# A nanobody interface on Bacillaceae glucokinase

The target was a glucokinase from the Bacillaceae, an enzyme that phosphorylates glucose. The sequence used may be only one domain of the protein. The binding site combined a largely nonpolar face of β-strands with the loops beside it, and the binder was a 120-residue nanobody.

Target sequence: MAEKWLVGVDLGGTTTKLAFISLYGEILHKWEIPTDVSDEGKNITVNIAKAIDAKLEELGHSKSEIIGIGMGHLVRLTLPLA

Starting nanobody: QVQLVETGGGLVQAGGSLRLSCAASGNTFSINLMGWFRQAPGKQRELVAAIIGGDTPYYADSVKGRFTISRDNTKGSVYLQMNSLKPEDTAVYYCAAMVLSRGLKLNVYWGRGTQVTVSS

Folding the sequences together gives this model.
């Protein structure tokens, strides 16, 4: 069975924290991006998606390895698949 | 804190069905993923099925089309309907819940497990 990951997102007012998480609860990678609050935050979701894509490319992994995204307050964020 | 209790395991003939239940108690409102893992003797624990983000099901390839996961959102309970059971489905089945909190704090909670035995 191919290894599958979850993405954790903690959206803060200044920074957004991100993690790749194994199905056994291990944080595999952790990073952060600035939270772009300009234009009433219209870029926040796009920037999260871009950050995930960039990290997967950096690590040599594909989007197909991601089975879901969790946020700290049960807010679901659905990523468009390429 | 989350406590998980599995029920519904047992002995069944190949081709039969079982329904597993996982009762969750405690701070169940904060659960981000809830699902079922299984472990056969001498093997690693593997994911069987999960509900991610409250409503999106995921299934391992070995159980697709035979198993159905469902959730009672009012209680935070999870069920696994297992149809067309095979001897290779024999394992201890564990309920699991993952809670992701602010600051990317991850807590994983496991039930005690329930034995499923499929005779040929």
């Amino acid at each position: 069975m191919a290894e599958k990951w979850l993405v954790g997102v903690d959206l803060g007012g200044t920074t957004t924290k991100l993690a790749f998480i194994s199905l056994y609860g291990e944080i595999l990678h952790k990073w952060e991006i600035p939270t772009d609050v300009s234009d009433e935050g219209k870029n926040i979701t796009v920037n999260i998606a871009k950050a995930i894509d960039a990290k997967l490319e950096e690590l040599g992994h594909s989007k197909s390895e991601i089975i879901g995204i969790g946020m700290g307050h049960l807010v679901r964020l659905t990523l468009p698949l390429a | 804190q989350v406590q998980l209790v599995e029920t519904g395991g047992g002995l069944v003939q190949a081709g039969g069905s079982l329904r597993l239940s996982c009762a969750a108690s405690g701070n169940t409102f904060s659960i981000n993923l809830m699902g079922w893992f299984r472990q056969a003797p001498g093997k690693q624990r593997e994911l069987v099925a999960a509900i991610i983000g409250g409503d999106t099901p995921y299934y391992a390839d070995s159980v697709k089309g035979r198993f159905t996961i469902s959730r009672d959102n009012t209680k935070g309970s999870v069920y696994l309907q297992m149809n067309s059971l095979k001897p290779e489905d024999t394992a201890v089945y564990y309920c699991a819940a993952m809670v992701l909190s602010r600051g990317l704090k991850l807590n994983v909670y496991w039930g005690r497990g329930t034995q499923v035995t499929v005779s040929s």

Residues are numbered sequentially along each chain, not by an antibody convention. None of these binders was made or assayed, so every structure and binding effect is a prediction.

At the start, the nanobody's third binding loop, CDR3, lay across the target strands carrying Leu6, Gly8 to Asp10 and Lys17 to Ile21. CDR1 and CDR2 met the target's loop from Ile67 to Met71, and the nanobody framework covered target Leu23 and Tyr24. Each trial altered the parent sequence, meaning the best design up to that point. Substitutions always refer to the nanobody.

## CDR2 and the tip of CDR3

Trial 1 combined Tyr58→Met with Arg102→Tyr, and computed binding went down. Tyr58 had rested on target Ile67, while Arg102 had made a salt bridge with target Asp10 and a hydrogen bond to the Leu11 backbone. The variant could not be placed reliably. Losing the charge pair may have mattered, but neither substitution was tested alone.

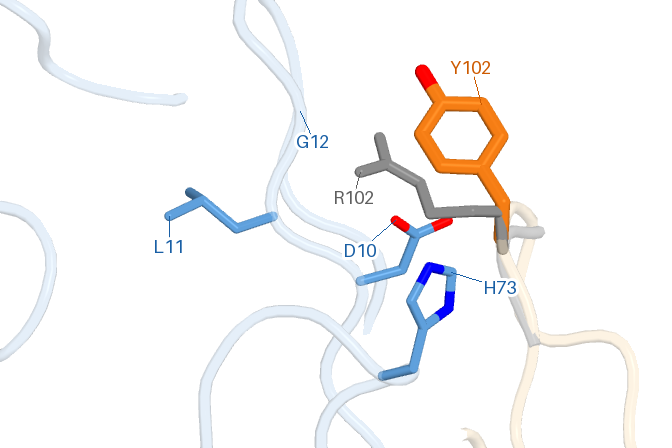
Arg102→Tyr near target Asp10, Leu11 and His73, with the old side chain gray, the new one orange and target residues blue. Dashes in these pictures mark polar contacts in a single prediction; a bond that most other predictions lack is treated as absent in the text.

In trial 2, Asp55→Asn left the modelled interaction about the same. Asp55 had only grazed target Arg76, and the neutral amide found no lasting partner, so the charge apparently contributed little in this arrangement. The parent sequence was kept.

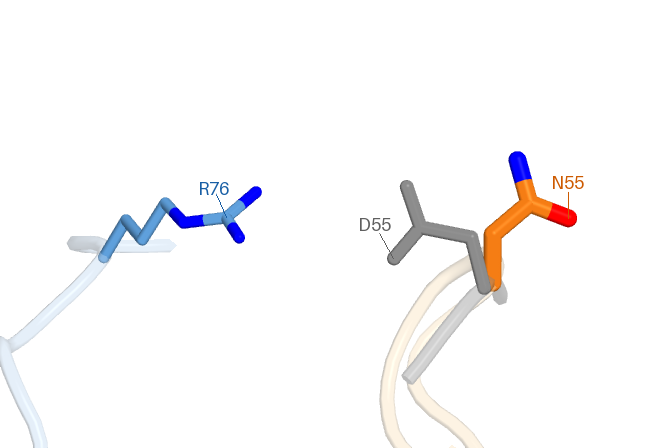
Asp55→Asn beside target Arg76.

Tyr58→Asp, in trial 3, scored about level with the parent sequence and was not adopted. Aspartate still touched target Ile67 and added a salt bridge to Lys4. Burying less surface, or stripping water from the charges, may have offset the new pairing.

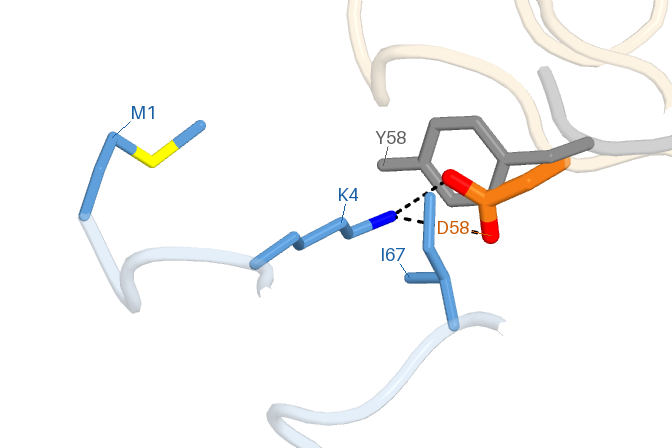
Tyr58→Asp with target Lys4 and Ile67.

Trial 4 paired Ile52→Ser with Leu104→Thr and was computed to be highly unfavorable. Ile52 had covered target Ile67 and Gly68. Leu104 had nestled among target Gly8, Val9, Asp10, Lys17, Leu18, Ala19 and Lys30. Both replacements were smaller and more polar, and no dependable complex emerged, plausibly because too much nonpolar contact was lost.

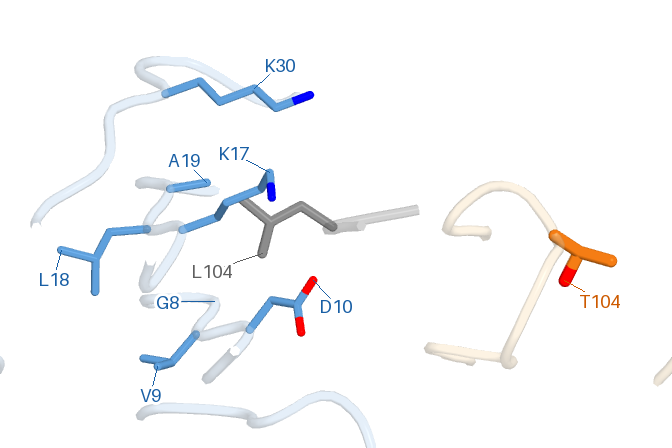
Leu104→Thr, overlaid on the parent complex, among target Gly8 to Asp10, Lys17 to Ala19 and Lys30.

## CDR3 across the target strands

With Ile52→Thr and Met98→Tyr in trial 5, the modelled interaction got stronger, and both entered the parent sequence. Tyr98 kept methionine's contacts with target Leu6 and Leu23, gave up Tyr24, and hydrogen-bonded to the Leu23 backbone. Thr52 made no consistent contact. Elsewhere, nanobody Tyr58 reached target Lys4 and Leu100 reached Gly70, while Leu33 left Leu6. A ring that both packs and hydrogen-bonds is an appealing explanation, though its effect was not isolated.

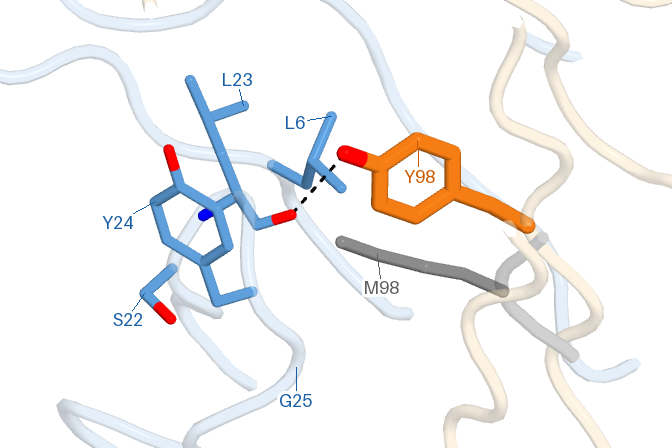
Met98→Tyr against target Leu6, Leu23 and Tyr24.

Trial 6 made the single substitution Leu104→Tyr, and computed binding fell sharply. Leucine had fitted closely against the strands around target Val9 and Ala19, whereas the tyrosine variant had no well-defined placement. The niche probably could not accommodate a long, rigid ring.

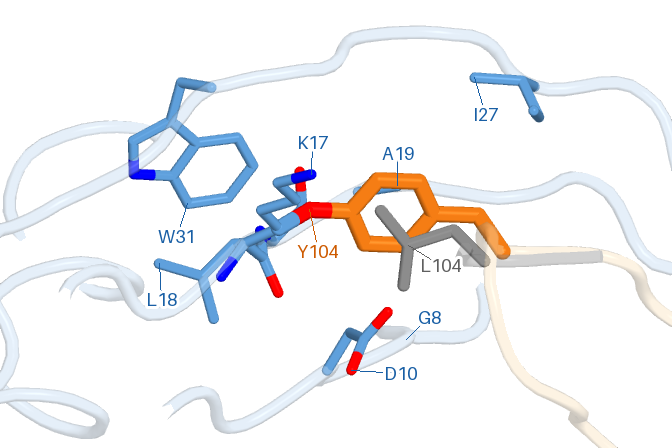
Leu104→Tyr near target Gly8, Asp10 and Lys17 to Ala19.

Leu100→Lys, in trial 7, was predicted to improve binding and was carried forward. Leucine had touched target Gly8 and Gly70 to Gly72. Lysine lay along Gly70, His73 and Val75, bonding to the Gly72 backbone through its side chain and to His73 through its own backbone. Its long chain and polar tip seemed to suit this exposed loop.

The whole nanobody also shifted. Its Asn32 and Leu33 reached target Val75, and Asn32 bonded to the His73 backbone. Its Arg45 and Gly103 lost their hydrogen bonds to target Tyr24 and Asp10, and Tyr58 left Lys4.

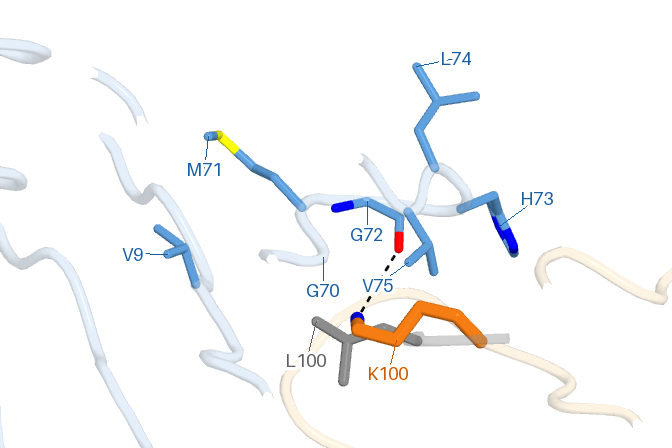
Leu100→Lys along the target segment from Gly70 to Val75.

## Contacts near target Leu23, Asp10 and Arg76

Trial 8, with Ile51→Thr and Tyr98→Phe, scored far below the parent sequence. Ile51 had merely brushed target Leu77, while Tyr98 had supplied the hydrogen bond to the Leu23 backbone, which phenylalanine cannot make. The variant's position was uncertain. The missing hydroxyl was one suspect, although threonine might also have disturbed the nanobody's own packing.

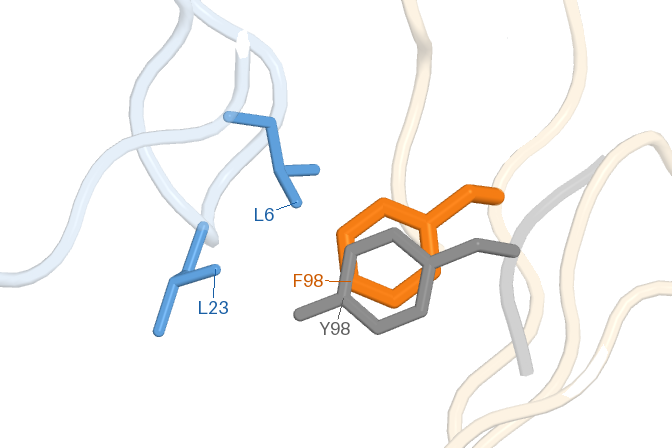
Tyr98→Phe beside target Leu6 and Leu23.

Asp55→Glu accompanied Tyr98→Phe in trial 9, and the modelled interaction became much weaker, with no trustworthy arrangement. In the shifted parent complex, Asp55 had formed a salt bridge with target Arg76 and a hydrogen bond to the Leu77 backbone, which a longer acid might have upset. Sharing Tyr98→Phe with trial 8 strengthened the case for the hydroxyl without proving it.

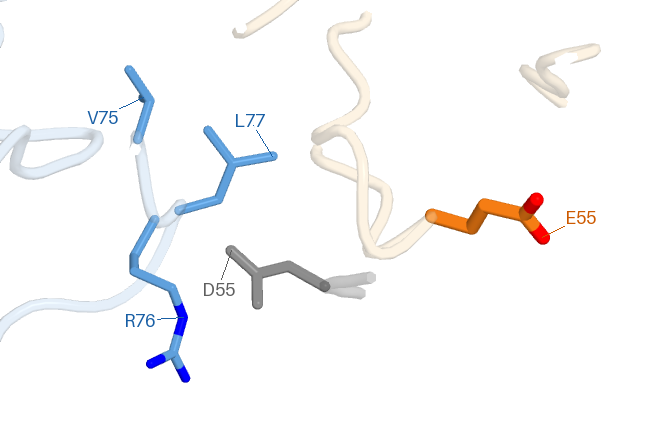
Asp55→Glu, overlaid on the parent complex, near target Val75, Arg76 and Leu77.

In trial 10, Gly103→Leu and Val108→Leu were predicted to impair binding severely. Gly103 had skimmed target Val9 and Asp10, and Val108 had leaned on target Tyr24. No clear binding mode remained. Added bulk could have crowded either spot, or the loop may have needed glycine's backbone freedom.

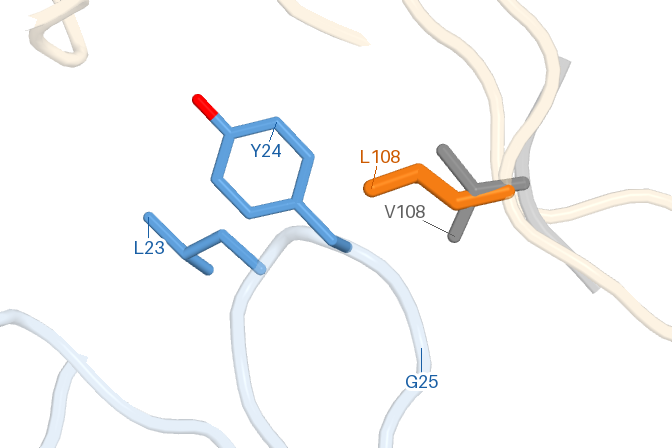
Val108→Leu, overlaid on the parent complex, beside target Leu23, Tyr24 and Gly25.

Computed binding also dropped steeply with Arg102→Leu and Gly103→Met in trial 11, and the complex was poorly determined. By then Arg102 had been resting on target His73, without its original salt bridge. Replacing Gly103, next to the closely fitted Leu104, was the feature shared with trial 10 and a plausible cause, though never tested alone.

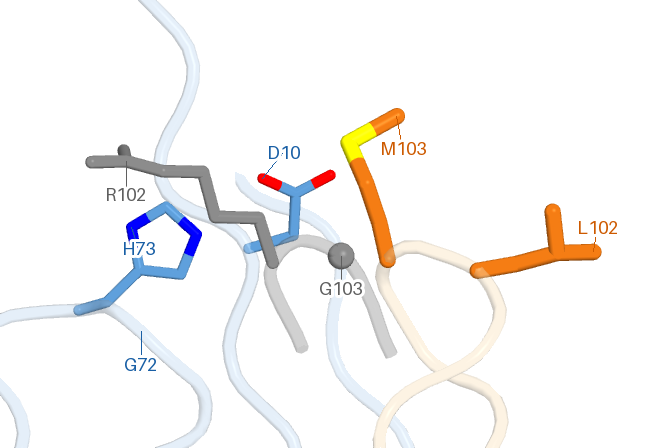
Arg102→Leu and Gly103→Met near target Asp10, Gly72 and His73.

## CDR1, CDR3 and the loop around target Gly68

Trial 12 introduced Asn32→Phe and Tyr58→Asn; computed binding went up, and the pair joined the parent sequence. Asn32 had engaged target His73 and Val75, whereas Phe32 lay on Gly68, Ile69 and Gly70. Glycines leave the backbone accessible, which may have suited a flat ring. Asn58 retained the contact with target Ile67.

The nanobody moved again. Its Leu33 exchanged target Val75 and Leu77 for Ile67, Thr52 left Leu77, Lys100 gained Met71, and the Arg45 backbone recovered its bond to Tyr24.

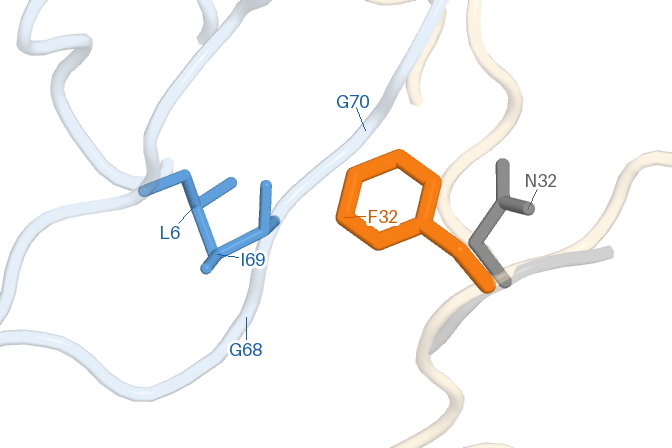
Asn32→Phe by target Leu6 and Gly68 to Gly70, with the earlier nanobody overlaid on the new arrangement.

Phe32→Asn with Leu106→Val, in trial 13, weakened the modelled interaction. Asparagine made only glancing contact with the loop that phenylalanine had covered. Valine held on to target Ile21 but no longer reached Leu6, and nanobody Lys100 lost target Gly72. Both smaller side chains gave up packing, so either could have contributed.

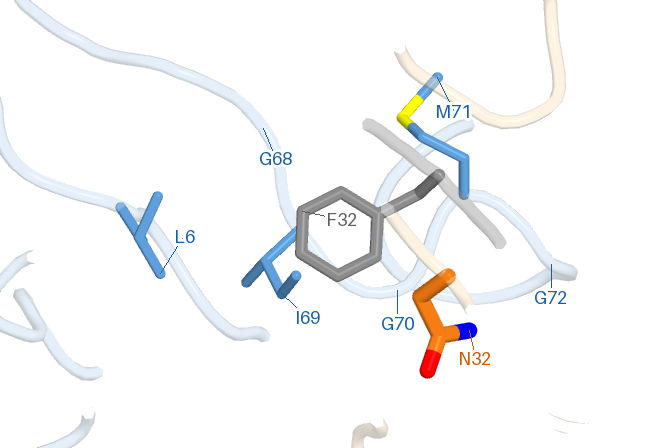
Phe32→Asn near target Gly68 to Gly72.

Trial 14, Phe29→Ser with Pro57→Thr, made little difference to computed binding and was set aside. Serine dropped phenylalanine's contact with target Arg76, position 57 had no regular partner before or after, and Lys100 lost target Gly72. These contacts appeared dispensable.

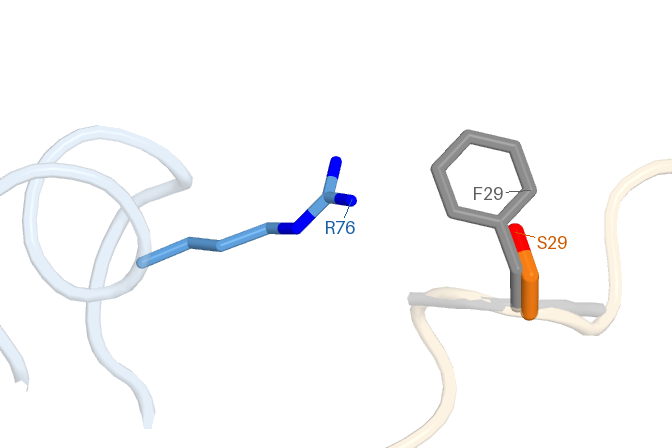
Phe29→Ser near target Arg76.

In trial 15, Phe32→Tyr scored far below the parent sequence. Tyrosine still touched target Ile69 and Gly70 but lost Gly68, and it gained contact with Arg76, including a hydrogen bond from its own backbone. The hydroxyl may have displaced the ring, though these contacts did not fully explain so large a drop.

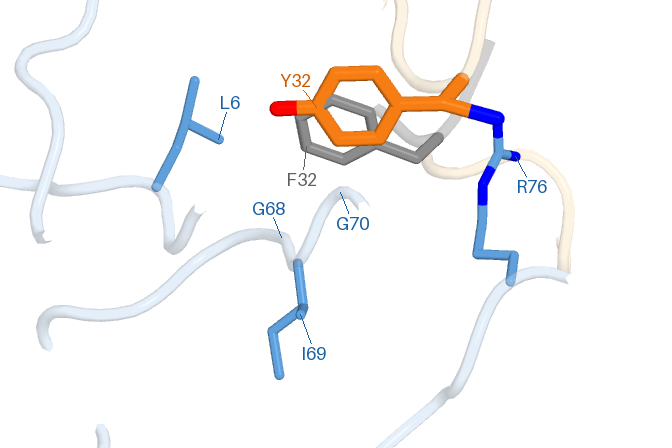
Phe32→Tyr with target Gly68 to Gly70 and Arg76.

Together, Tyr98→Ser and Leu106→Glu were computed to be very unfavorable in trial 16. Tyr98 had covered target Leu6 and Leu23, and Leu106 had covered Leu6 and Ile21. Shrinking one and charging the other probably left this hydrophobic patch poorly matched, and the nanobody found no convincing position.

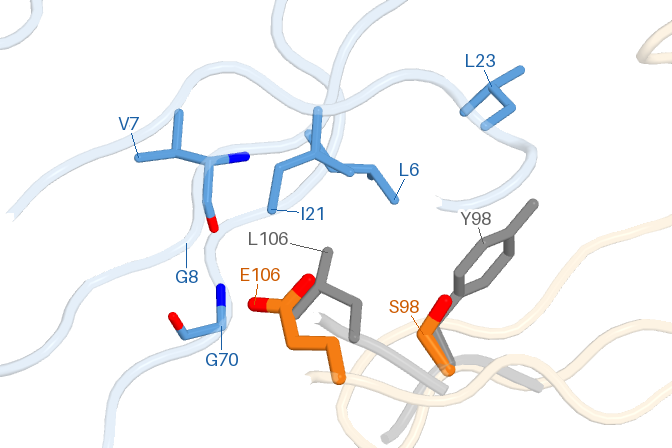
Tyr98→Ser and Leu106→Glu, overlaid on the parent complex, near target Leu6, Ile21 and Leu23.

Val99→Thr and Ser101→Gly, in trial 17, raised computed binding and were kept. Neither position touched the target consistently before or after, and nanobody Leu104 lost target Gly8. The contacts therefore did not explain the gain, which may have reflected the shape or flexibility of CDR3.

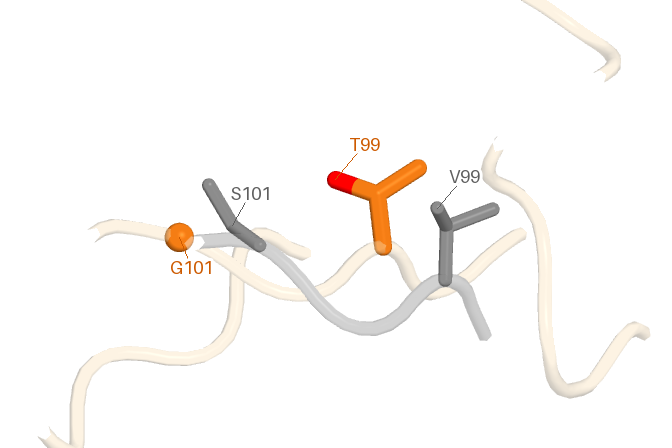
Val99→Thr and Ser101→Gly, with no target residue close enough to be drawn.

Leu33→Tyr, in trial 18, was predicted to impair binding greatly. Leucine had sat against target Ile67, but tyrosine only skimmed Gly68. The nanobody shifted, bringing its Leu47 onto Ile67 while pulling Phe32 off Gly68 and Ile69, and Phe37 off Tyr24. The larger ring seemingly disrupted its neighbors' fit.

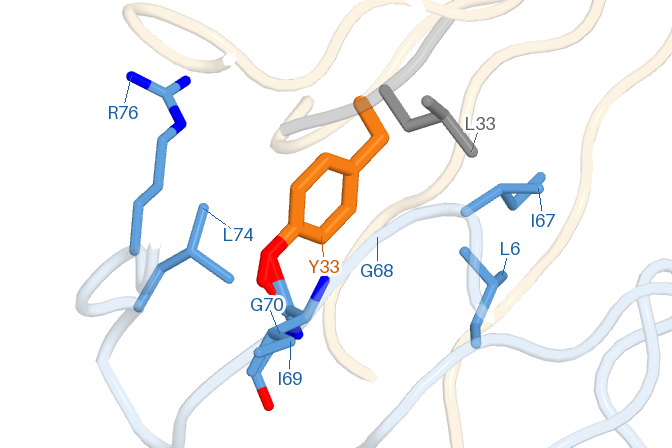
Leu33→Tyr near target Ile67 to Gly70.

## The interface as a whole

The best design came from trial 17 and carried Asn32→Phe, Ile52→Thr, Tyr58→Asn, Met98→Tyr, Val99→Thr, Leu100→Lys and Ser101→Gly. Its computed binding was far above that of the starting nanobody, and its interface was modelled with confidence.

Final nanobody: QVQLVETGGGLVQAGGSLRLSCAASGNTFSIFLMGWFRQAPGKQRELVAAITGGDTPNYADSVKGRFTISRDNTKGSVYLQMNSLKPEDTAVYYCAAYTKGRGLKLNVYWGRGTQVTVSS

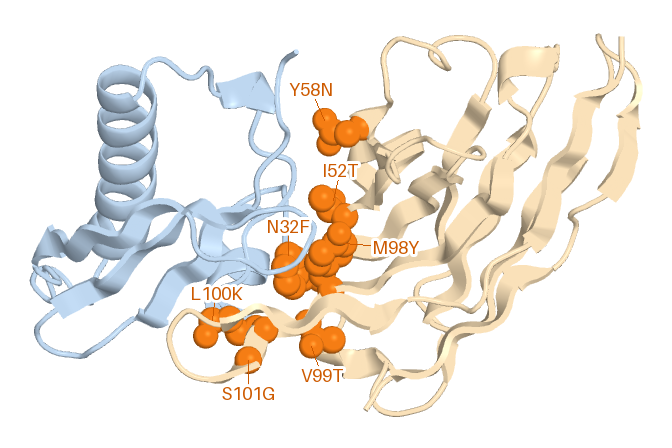
The final complex, with the target pale blue, the nanobody pale orange and side chains that differ from the start as orange spheres.

The predictions favored closely sized nonpolar side chains on the target strands: nanobody Leu104 in the niche by Val9 and Ala19, and Leu106 over Leu6 and Ile21. They favored Tyr98 for packing and hydrogen bonding at target Leu23, with framework Phe37, Arg45, Leu47 and Trp110 around target Leu23 and Tyr24. Along the target's glycine-rich loop, they favored Phe32 on Gly68 to Gly70, Leu33 on Ile67 and the long, polar-tipped Lys100 by Gly70 and Met71. Position 58 accepted smaller polar residues, and a new salt bridge there brought no predicted gain.

The clearest substitutions to avoid were tyrosines at 32, 33 and 104, each highly unfavorable on its own in the models. Paired substitutions argued more tentatively against replacing Gly103, removing the Tyr98 hydroxyl, or putting small or charged residues on the hydrophobic strand face.